Client: The target is molybdopterin-guanine dinucleotide biosynthesis protein B from Priestia: MAHILQVVGYKNSGKTTLVEKIVSYLKKKHVRVATIKHHGHGGEPYNVEGKDSVRHRLAGADVSGVEGGGLFSLSIKKEKWMLDELIELYRFFSIEMIIVEGYKEEAYPKICLVKSEEDVHMLKNLSNVLLVLTWGPIPEGPYPVYSIHSNEFTEWLGNYFKEVMNDESTI

The starting design is a 71-residue minibinder: DYIEFASFLEDLGLRIYVFPEPDPNDPDGKLVAWLHIELRDEKGNRALFEKISDNALEFARKHAGVDLDDQ

This is the structural model for those sequences.
């Protein structure tokens, strides 16, 4: 069963950089890690096949796909894709740890990045906050608060993943 | 809006993304969310390739609400 950790914070709080560091750490530990990131504002992903011809979509179907020559492609239409459905997809692929960037409304365990006093106000609406990583502000709350470059955060992170991955046999 | 996935599965090239595209069944071309899964067998691990592609099809059966006769 895959474990879920969210990384949340406002724009430019360092979320993407932290996610990259966490992924790099987990890869060095040989953990099958994956990420989910929602891009809420315009533009095309640079890896979207929509610029290349989409040749094998079945007309009128909610699903289209093709296989051949060591290539498999599948496309699935829905009105909306919910986070728990996207997480389920990764569980079909035997992923052990999923790092979710954003989705502040969700209740998975999370690390929260704060940079300004406005970011501190965000904390009041979050659930399941494991710690706060800060550029400066020190919020009051039931969670540890570490500076973004602190040794305490690095040690916390290592201990957290050690415990989470060791408890995988426990229901 | 789009959703970007990154994963590090050994021996396979895997891309997953959600991107808005026109619904072919909507005469006005309303945008709907398309989940795209692309898998390449980069190192000849055919057993893993088939396992992951079969799992993707099973996911599609559960979530698309479609008749699965096209397998």
């Amino acid at each position: 069963m895959a474990h879920i950790l969210q990384v949340v914070g406002y724009k430019n709080s360092g979320k993407t950089t932290l996610v990259e560091k966490i992924v790099s750490y987990l890869k060095k530990k040989h953990v099958r890690v994956a990420t989910i990131k929602h891009h809420g504002h315009g533009g095309e992903p640079y890896n979207v096949e929509g610029k290349d011809s989409v040749r094998h979509r079945l007309a009128g179907a909610d699903v289209s796909g093709v296989e051949g020559g060591g290539l498999f492609s599948l496309s699935i239409k829905k009105e909306k894709w919910m986070l728990d459905e996207l997480i389920e997809l990764y569980r079909f692929f035997s992923i052990e740890m999923i790092i979710v960037e954003g989705y502040k409304e969700e209740a998975y365990p999370k690390i929260c990045l704060v940079k300004s006093e406005e970011d501190v106000h965000m904390l009041k609406n979050l659930s399941n906050v494991l710690l706060v990583l800060t550029w400066g502000p020190i919020p009051e709350g039931p969670y540890p608060v570490y500076s973004i470059h602190s040794n305490e955060f690095t040690e916390w992170l290592g201990n957290y993943f050690k415990e989470v991955m060791n408890d995988e046999s426990t229901i | 809006d789009y959703i970007e996935f990154a994963s590090f599965l050994e021996d396979l090239g895997l891309r997953i993304y959600v991107f808005p595209e026109p619904d072919p069944n909507d005469p006005d071309g309303k945008l709907v969310a398309w989940l795209h899964i692309e898998l390449r067998d980069e190192k000849g691990n055919r057993a893993l390739f088939e396992k992951i592609s079969d799992n993707a099809l099973e996911f599609a059966r559960k979530h698309a609400g479609v008749d699965l006769d096209d397998q």

What does the site look like?

Consultant: The binder's first strand pairs with the target backbone from Thr35 to His39, and its third strand runs along target Gly70 to Lys78. Its helix covers hydrophobic target residues including Phe72, Leu74, Ile76 and Phe92. Every structure and outcome here is a computed prediction, untested by experiment.

Client: How does a binder mutant fare with tryptophan in place of Phe5 and leucine in place of Glu58?

Consultant: It ranks lower than the start. In the first strand, Phe5 touches target Ile36, Leu86 and Tyr90, whereas tryptophan trades Tyr90 for Lys37. In the helix, leucine only grazes target Phe92, where Glu58 rests. Either loss could be responsible.

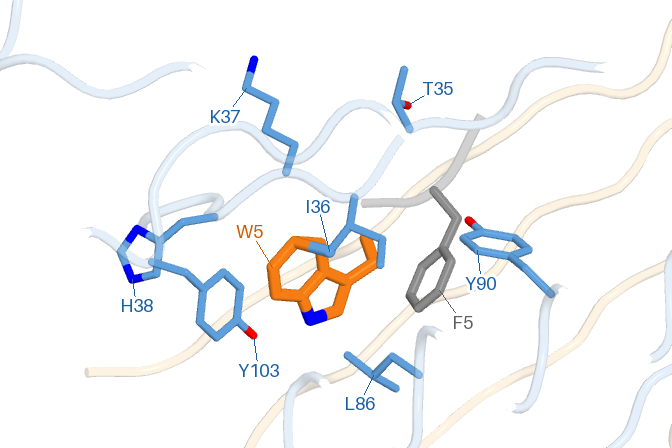
Tryptophan in place of Phe5 near target Ile36, Leu86 and Tyr90, with the old side chain gray, the new one orange and target residues blue. Each close-up shows one of several predicted models, with close polar atoms joined by dashes; the text follows the consensus of the predictions, so the two can differ.

Client: What about tyrosine in place of both Ile37 and Ala64?

Consultant: That mutant ranks far lower. Tyr37 keeps the third strand's backbone bond to target Leu74 but leaves Leu89 for Phe72 and Phe93. Tyr64 reaches target Ile76, Lys78 and Trp81, while its helix neighbor His63 loses Trp81. The larger rings may crowd out existing packing.

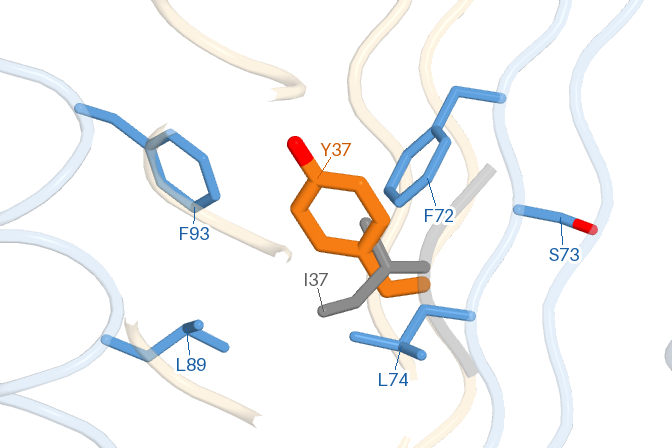
Tyrosine in place of Ile37, with target Phe72, Leu74, Leu89 and Phe93.

Client: And methionine in place of His63?

Consultant: The ranking is about the same, so the start remains the running best. Methionine preserves the helix's contact with target Trp81 and Glu85 but gives up the hydrogen bond to Glu88, which therefore seems dispensable.

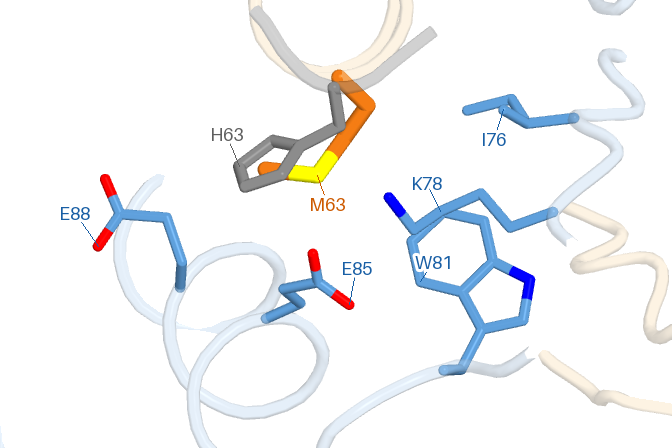
Methionine in place of His63, with target Trp81, Glu85 and Glu88.

Client: Isoleucine in place of Val32, with valine in place of Ile37?

Consultant: These come out level with the start. In the third strand, Ile32 touches target Lys78 as well as Lys77. The shorter Val37 keeps its backbone bond but stops packing against target Leu74 and Leu89. Modest size changes among branched side chains appear tolerable here.

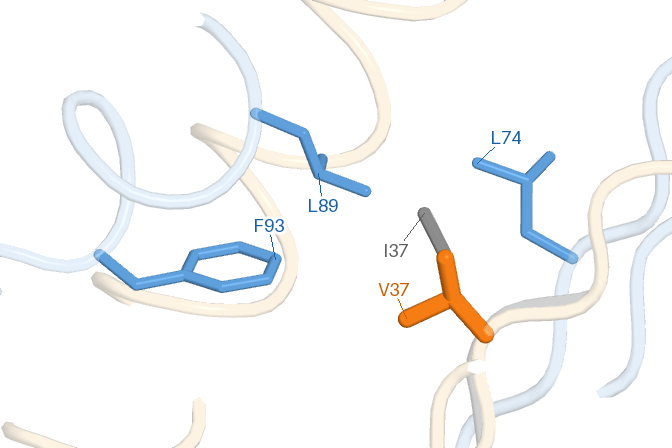
Valine in place of Ile37, with target Leu74, Leu89 and Phe93.

Client: What does glutamate in place of Asp23 do?

Consultant: It leaves the ranking much as it is. This loop position loses some packing against target Lys77 but retains the salt bridge, so either acid apparently serves.

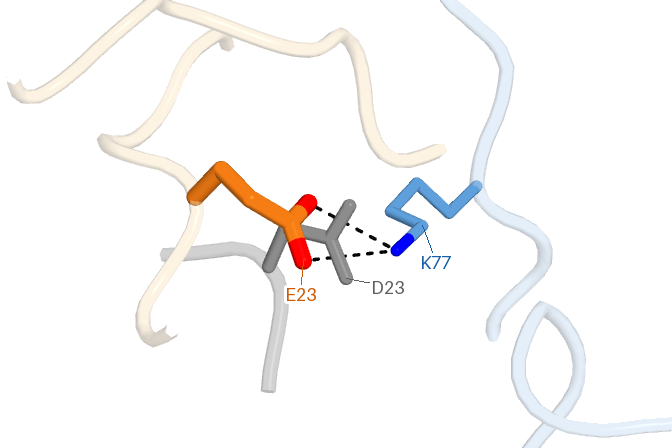
Glutamate in place of Asp23, beside target Lys77.

Client: How about tryptophan in place of Phe49 and isoleucine in place of Asn55?

Consultant: The pair ranks lower. Both sit in the helix, where Phe49 covers target Gly70, Leu71 and Phe72; tryptophan touches Glu67 and Phe72 instead. Isoleucine stays against target Phe92 and Phe93, but its nonpolar side chain cannot make asparagine's hydrogen bond to the Phe92 backbone. Poorer fit, the missing bond or both may matter.

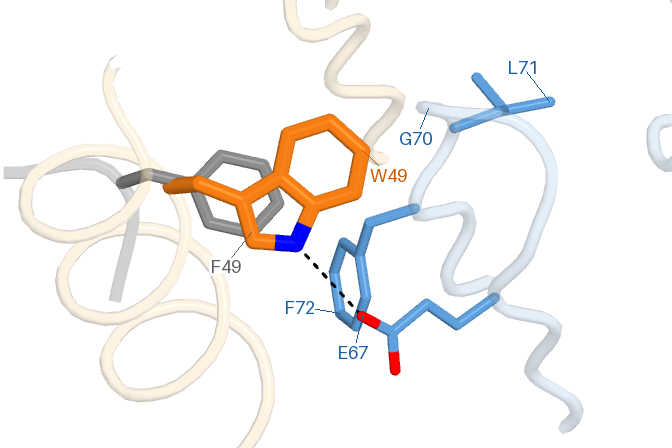
Tryptophan in place of Phe49, with target Glu67, Gly70, Leu71 and Phe72.

Client: And tyrosine in place of Leu39, plus valine in place of Phe49?

Consultant: This ranks far lower than the start. Tyr39 keeps the third strand's backbone bond to target Phe72 without leucine's packing there, and Val49 reaches only target Gly70. Both replacements withdraw hydrophobic cover from the Phe72 ring, a plausible cause of the drop.

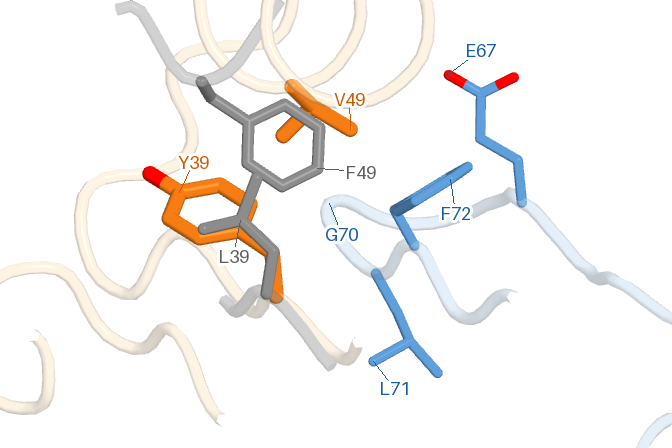
Valine in place of Phe49 and tyrosine in place of Leu39, with target Gly70, Leu71 and Phe72.

Client: What happens with tyrosine in place of Phe19 and alanine in place of Asp41?

Consultant: The ranking hardly moves. On the second strand, tyrosine still lies against target Glu44 and Pro45 and adds a hydrogen bond to Glu44. Loop position 41 bonds to target Gly70 through its backbone, which alanine does too.

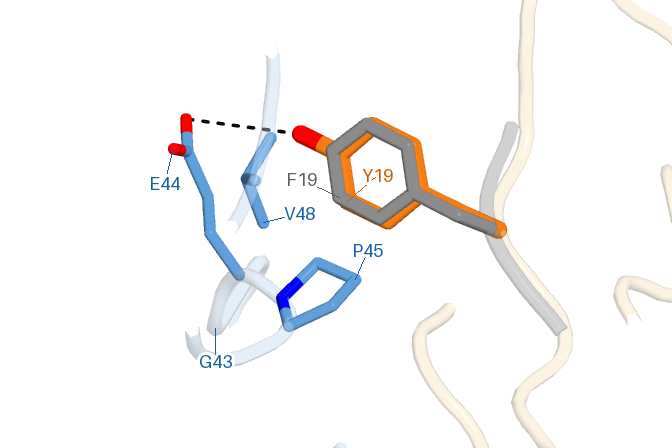
Tyrosine in place of Phe19, with target Glu44 and Pro45.

Client: Methionine in place of Arg15, together with proline in place of Ala60?

Consultant: That ranks far lower, and the binder cannot be placed reliably, so its new contacts are unknown. In the start, Arg15 on the second strand forms a salt bridge with target Glu49, and Ala60 nestles against target Leu74 and Ile76. Methionine removes the charge, while proline, lacking a backbone amide hydrogen, may disrupt the helix.

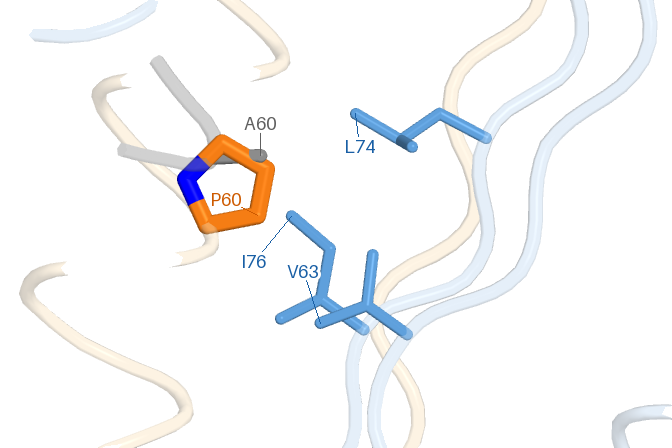
Proline in place of Ala60, with target Val63, Leu74 and Ile76.

Client: What about serine in place of Ile52?

Consultant: It ranks higher and becomes the running best, so Ser52 carries forward. Both side chains touch target Phe93 from the helix. Elsewhere, binder Leu9 gains contact with target Arg32, and binder Asp11 forms a salt bridge to it. Binder Ile16 shifts from target Phe93 to Tyr90, and binder Ala56 also leaves Phe93. A smaller residue may let the binder settle differently, though the local contact alone doesn't explain the gain.

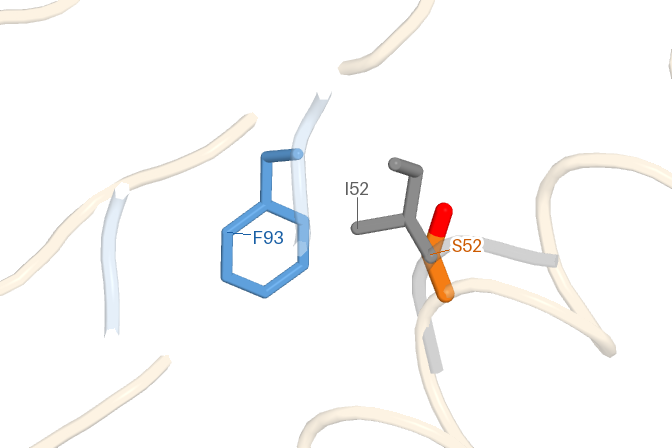
Serine in place of Ile52, beside target Phe93.

Client: On that design, how do lysine in place of Glu4 and serine in place of Ala6 fare?

Consultant: They rank about even with it and are not kept. Position 4 loses its hydrogen bond to target His39, and position 6 loses a bond to target Thr35. The first strand's backbone pairing with target Lys37 and Thr35 survives, which may be what counts.

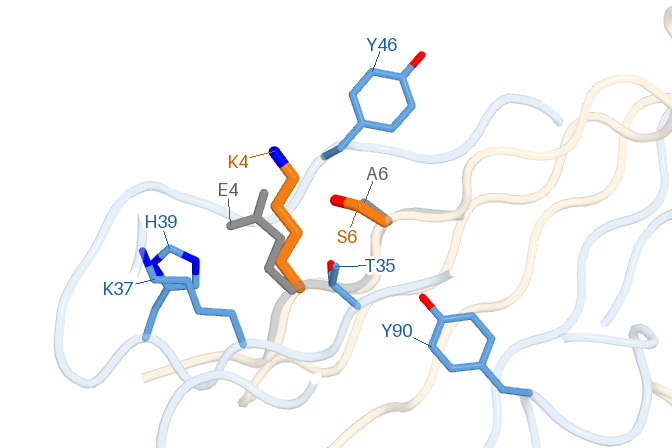
Lysine in place of Glu4 and serine in place of Ala6, with target Thr35, Lys37, His39 and Tyr90.

Client: And glycine in place of Ile3, with valine in place of Ala33?

Consultant: The mutant ranks far lower. Glycine gives up isoleucine's packing against target His38 and Leu86, and the flanking binder residues Tyr2 and Glu4 lose their backbone pairing. In the third strand, Val33 keeps its bonds to target Lys78 and Trp81 and adds packing against Trp81. Flexible glycine may fray the first strand, although valine cannot be cleared of blame.

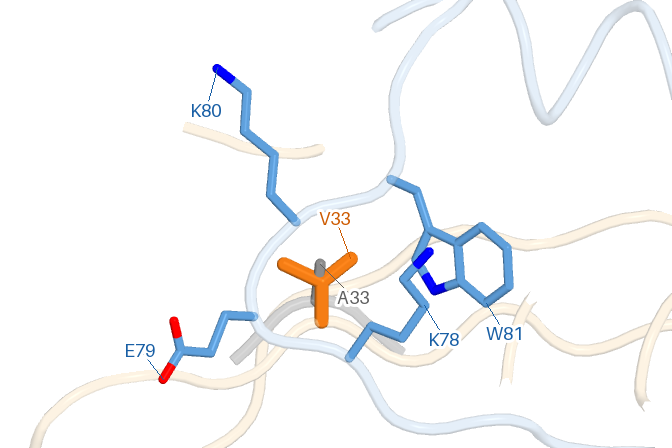
Valine in place of Ala33, with target Lys78 and Trp81.

Client: What about glycine in place of Asp1?

Consultant: There is no real change in rank. Aspartate touches and hydrogen-bonds to target His38, whereas glycine merely brushes His39 and Gly40. The binder's tip seems to contribute little.

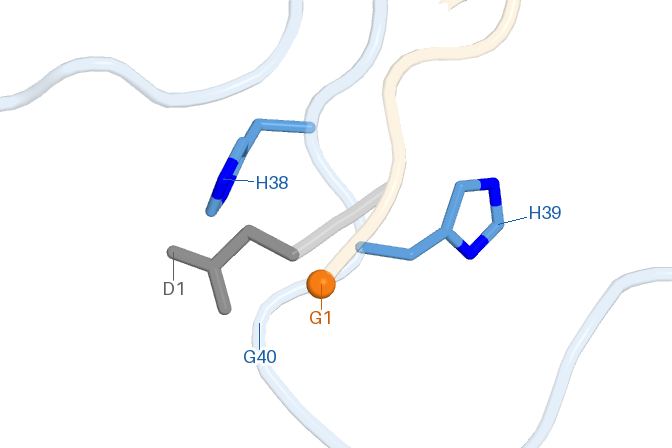
Glycine in place of Asp1, with target His38, His39 and Gly40.

Client: Threonine in place of Ala56 and tyrosine in place of Leu57?

Consultant: Together they rank far lower, with no trustworthy arrangement of the complex. In the running best, both helix residues lie against target Phe72, and Leu57 also meets target Leu58 and Leu74. Bulkier, more polar side chains probably fit this hydrophobic patch poorly, but there are no new contacts to confirm that.

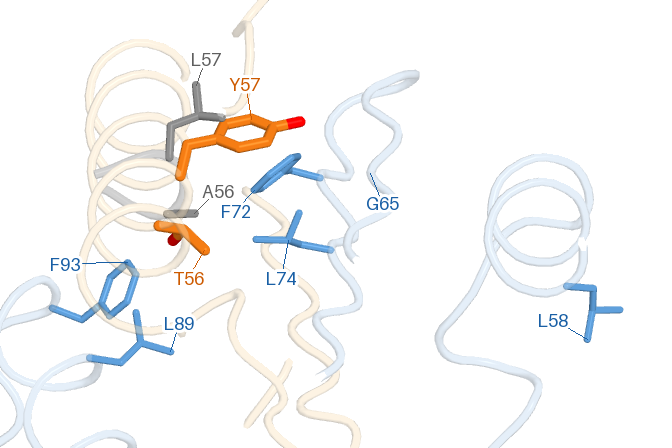
Tyrosine in place of Leu57 and threonine in place of Ala56, with target Leu58, Phe72 and Leu74.

Client: How about alanine in place of Ser52 and asparagine in place of Gln71?

Consultant: This mutant ranks alongside the running best, so serine stays. Alanine also touches target Phe93, suggesting that small size matters more than the hydroxyl. At the binder's end, Gln71 only skims target Arg57, and asparagine makes no lasting contact.

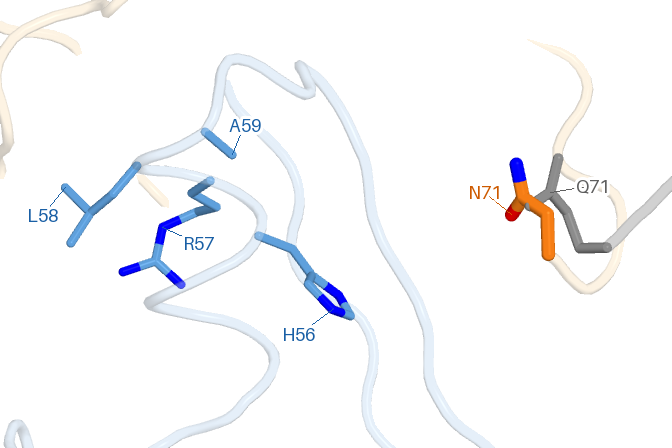
Asparagine in place of Gln71, with target His56, Arg57 and Leu58.

Client: And valine in place of Ile16?

Consultant: The ranking holds steady, and isoleucine stays. This second-strand position keeps target Leu89 but loses Tyr90. Binder Leu14 picks up that tyrosine, perhaps compensating for the shorter side chain.

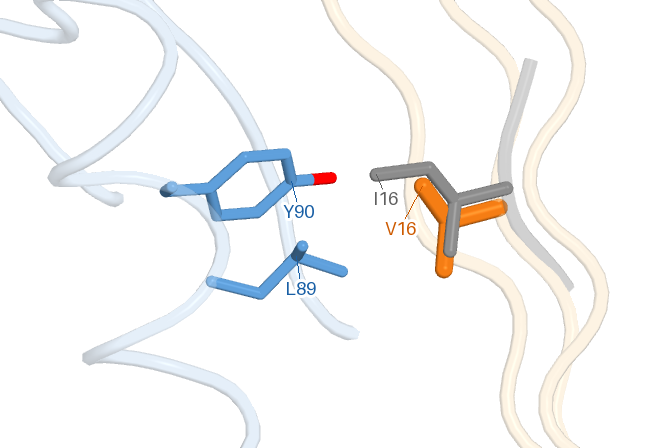
Valine in place of Ile16, with target Leu89 and Tyr90.

Client: What about methionine in place of Phe5 and serine in place of Ala6?

Consultant: That pair ranks higher, and both replacements are kept. Methionine meets the same target residues as phenylalanine: Ile36, Leu86 and Tyr90. Serine retains the backbone pairing with target Thr35 and the bond to Tyr90, while losing another bond to Thr35. These contacts don't explain the gain. Flexible methionine may fit more comfortably, and Ser6 brings no gain alongside Lys4, but neither replacement appears alone.

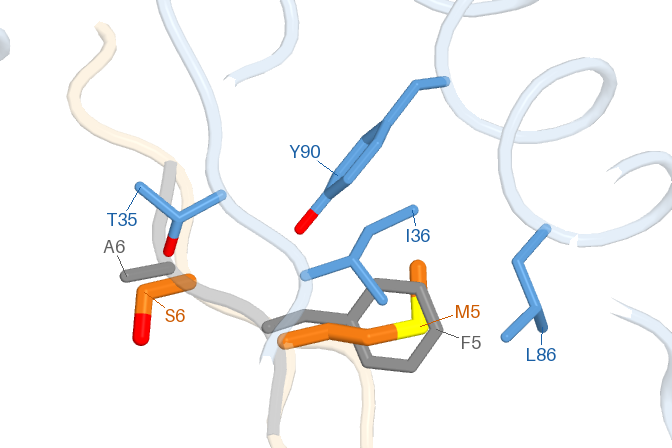
Methionine in place of Phe5 and serine in place of Ala6, with target Thr35, Ile36, Leu86 and Tyr90.

Client: Which design is best overall?

Consultant: The one carrying Met5, Ser6 and Ser52. It ranks far higher than the start and has a confidently predicted interface: DYIEMSSFLEDLGLRIYVFPEPDPNDPDGKLVAWLHIELRDEKGNRALFEKSSDNALEFARKHAGVDLDDQ

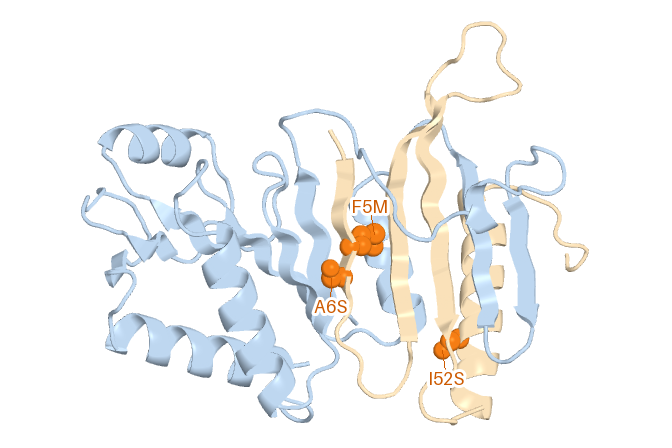
The whole final complex, with the target pale blue, the binder pale orange and side chains that differ from the start as orange spheres.

Client: So what does this target want from a binder?

Consultant: The predictions favor two stretches of backbone pairing supported by hydrophobic side chains. In the binder's first strand, that means Ile3 and Met5 against target Leu86, accompanied by Ser6. In the third, it means aliphatic residues at 35, 37 and 39, facing target Trp81, Leu89 and Phe72.

On the binder's helix, they favor Phe49, Ala56 and Leu57 around target Phe72, Phe59 and Ala60 against target Ile76, Asn55 bonded to target Phe92, and a small residue at 52. Binder positions 1, 23 and 63 appear more forgiving.

Since all the lower-ranking mutants carry paired replacements, the warnings are inferences: avoid oversized rings at 5, 37, 39, 49, 57 and 64, shrinking Phe49, glycine within the first strand, and proline in the helix.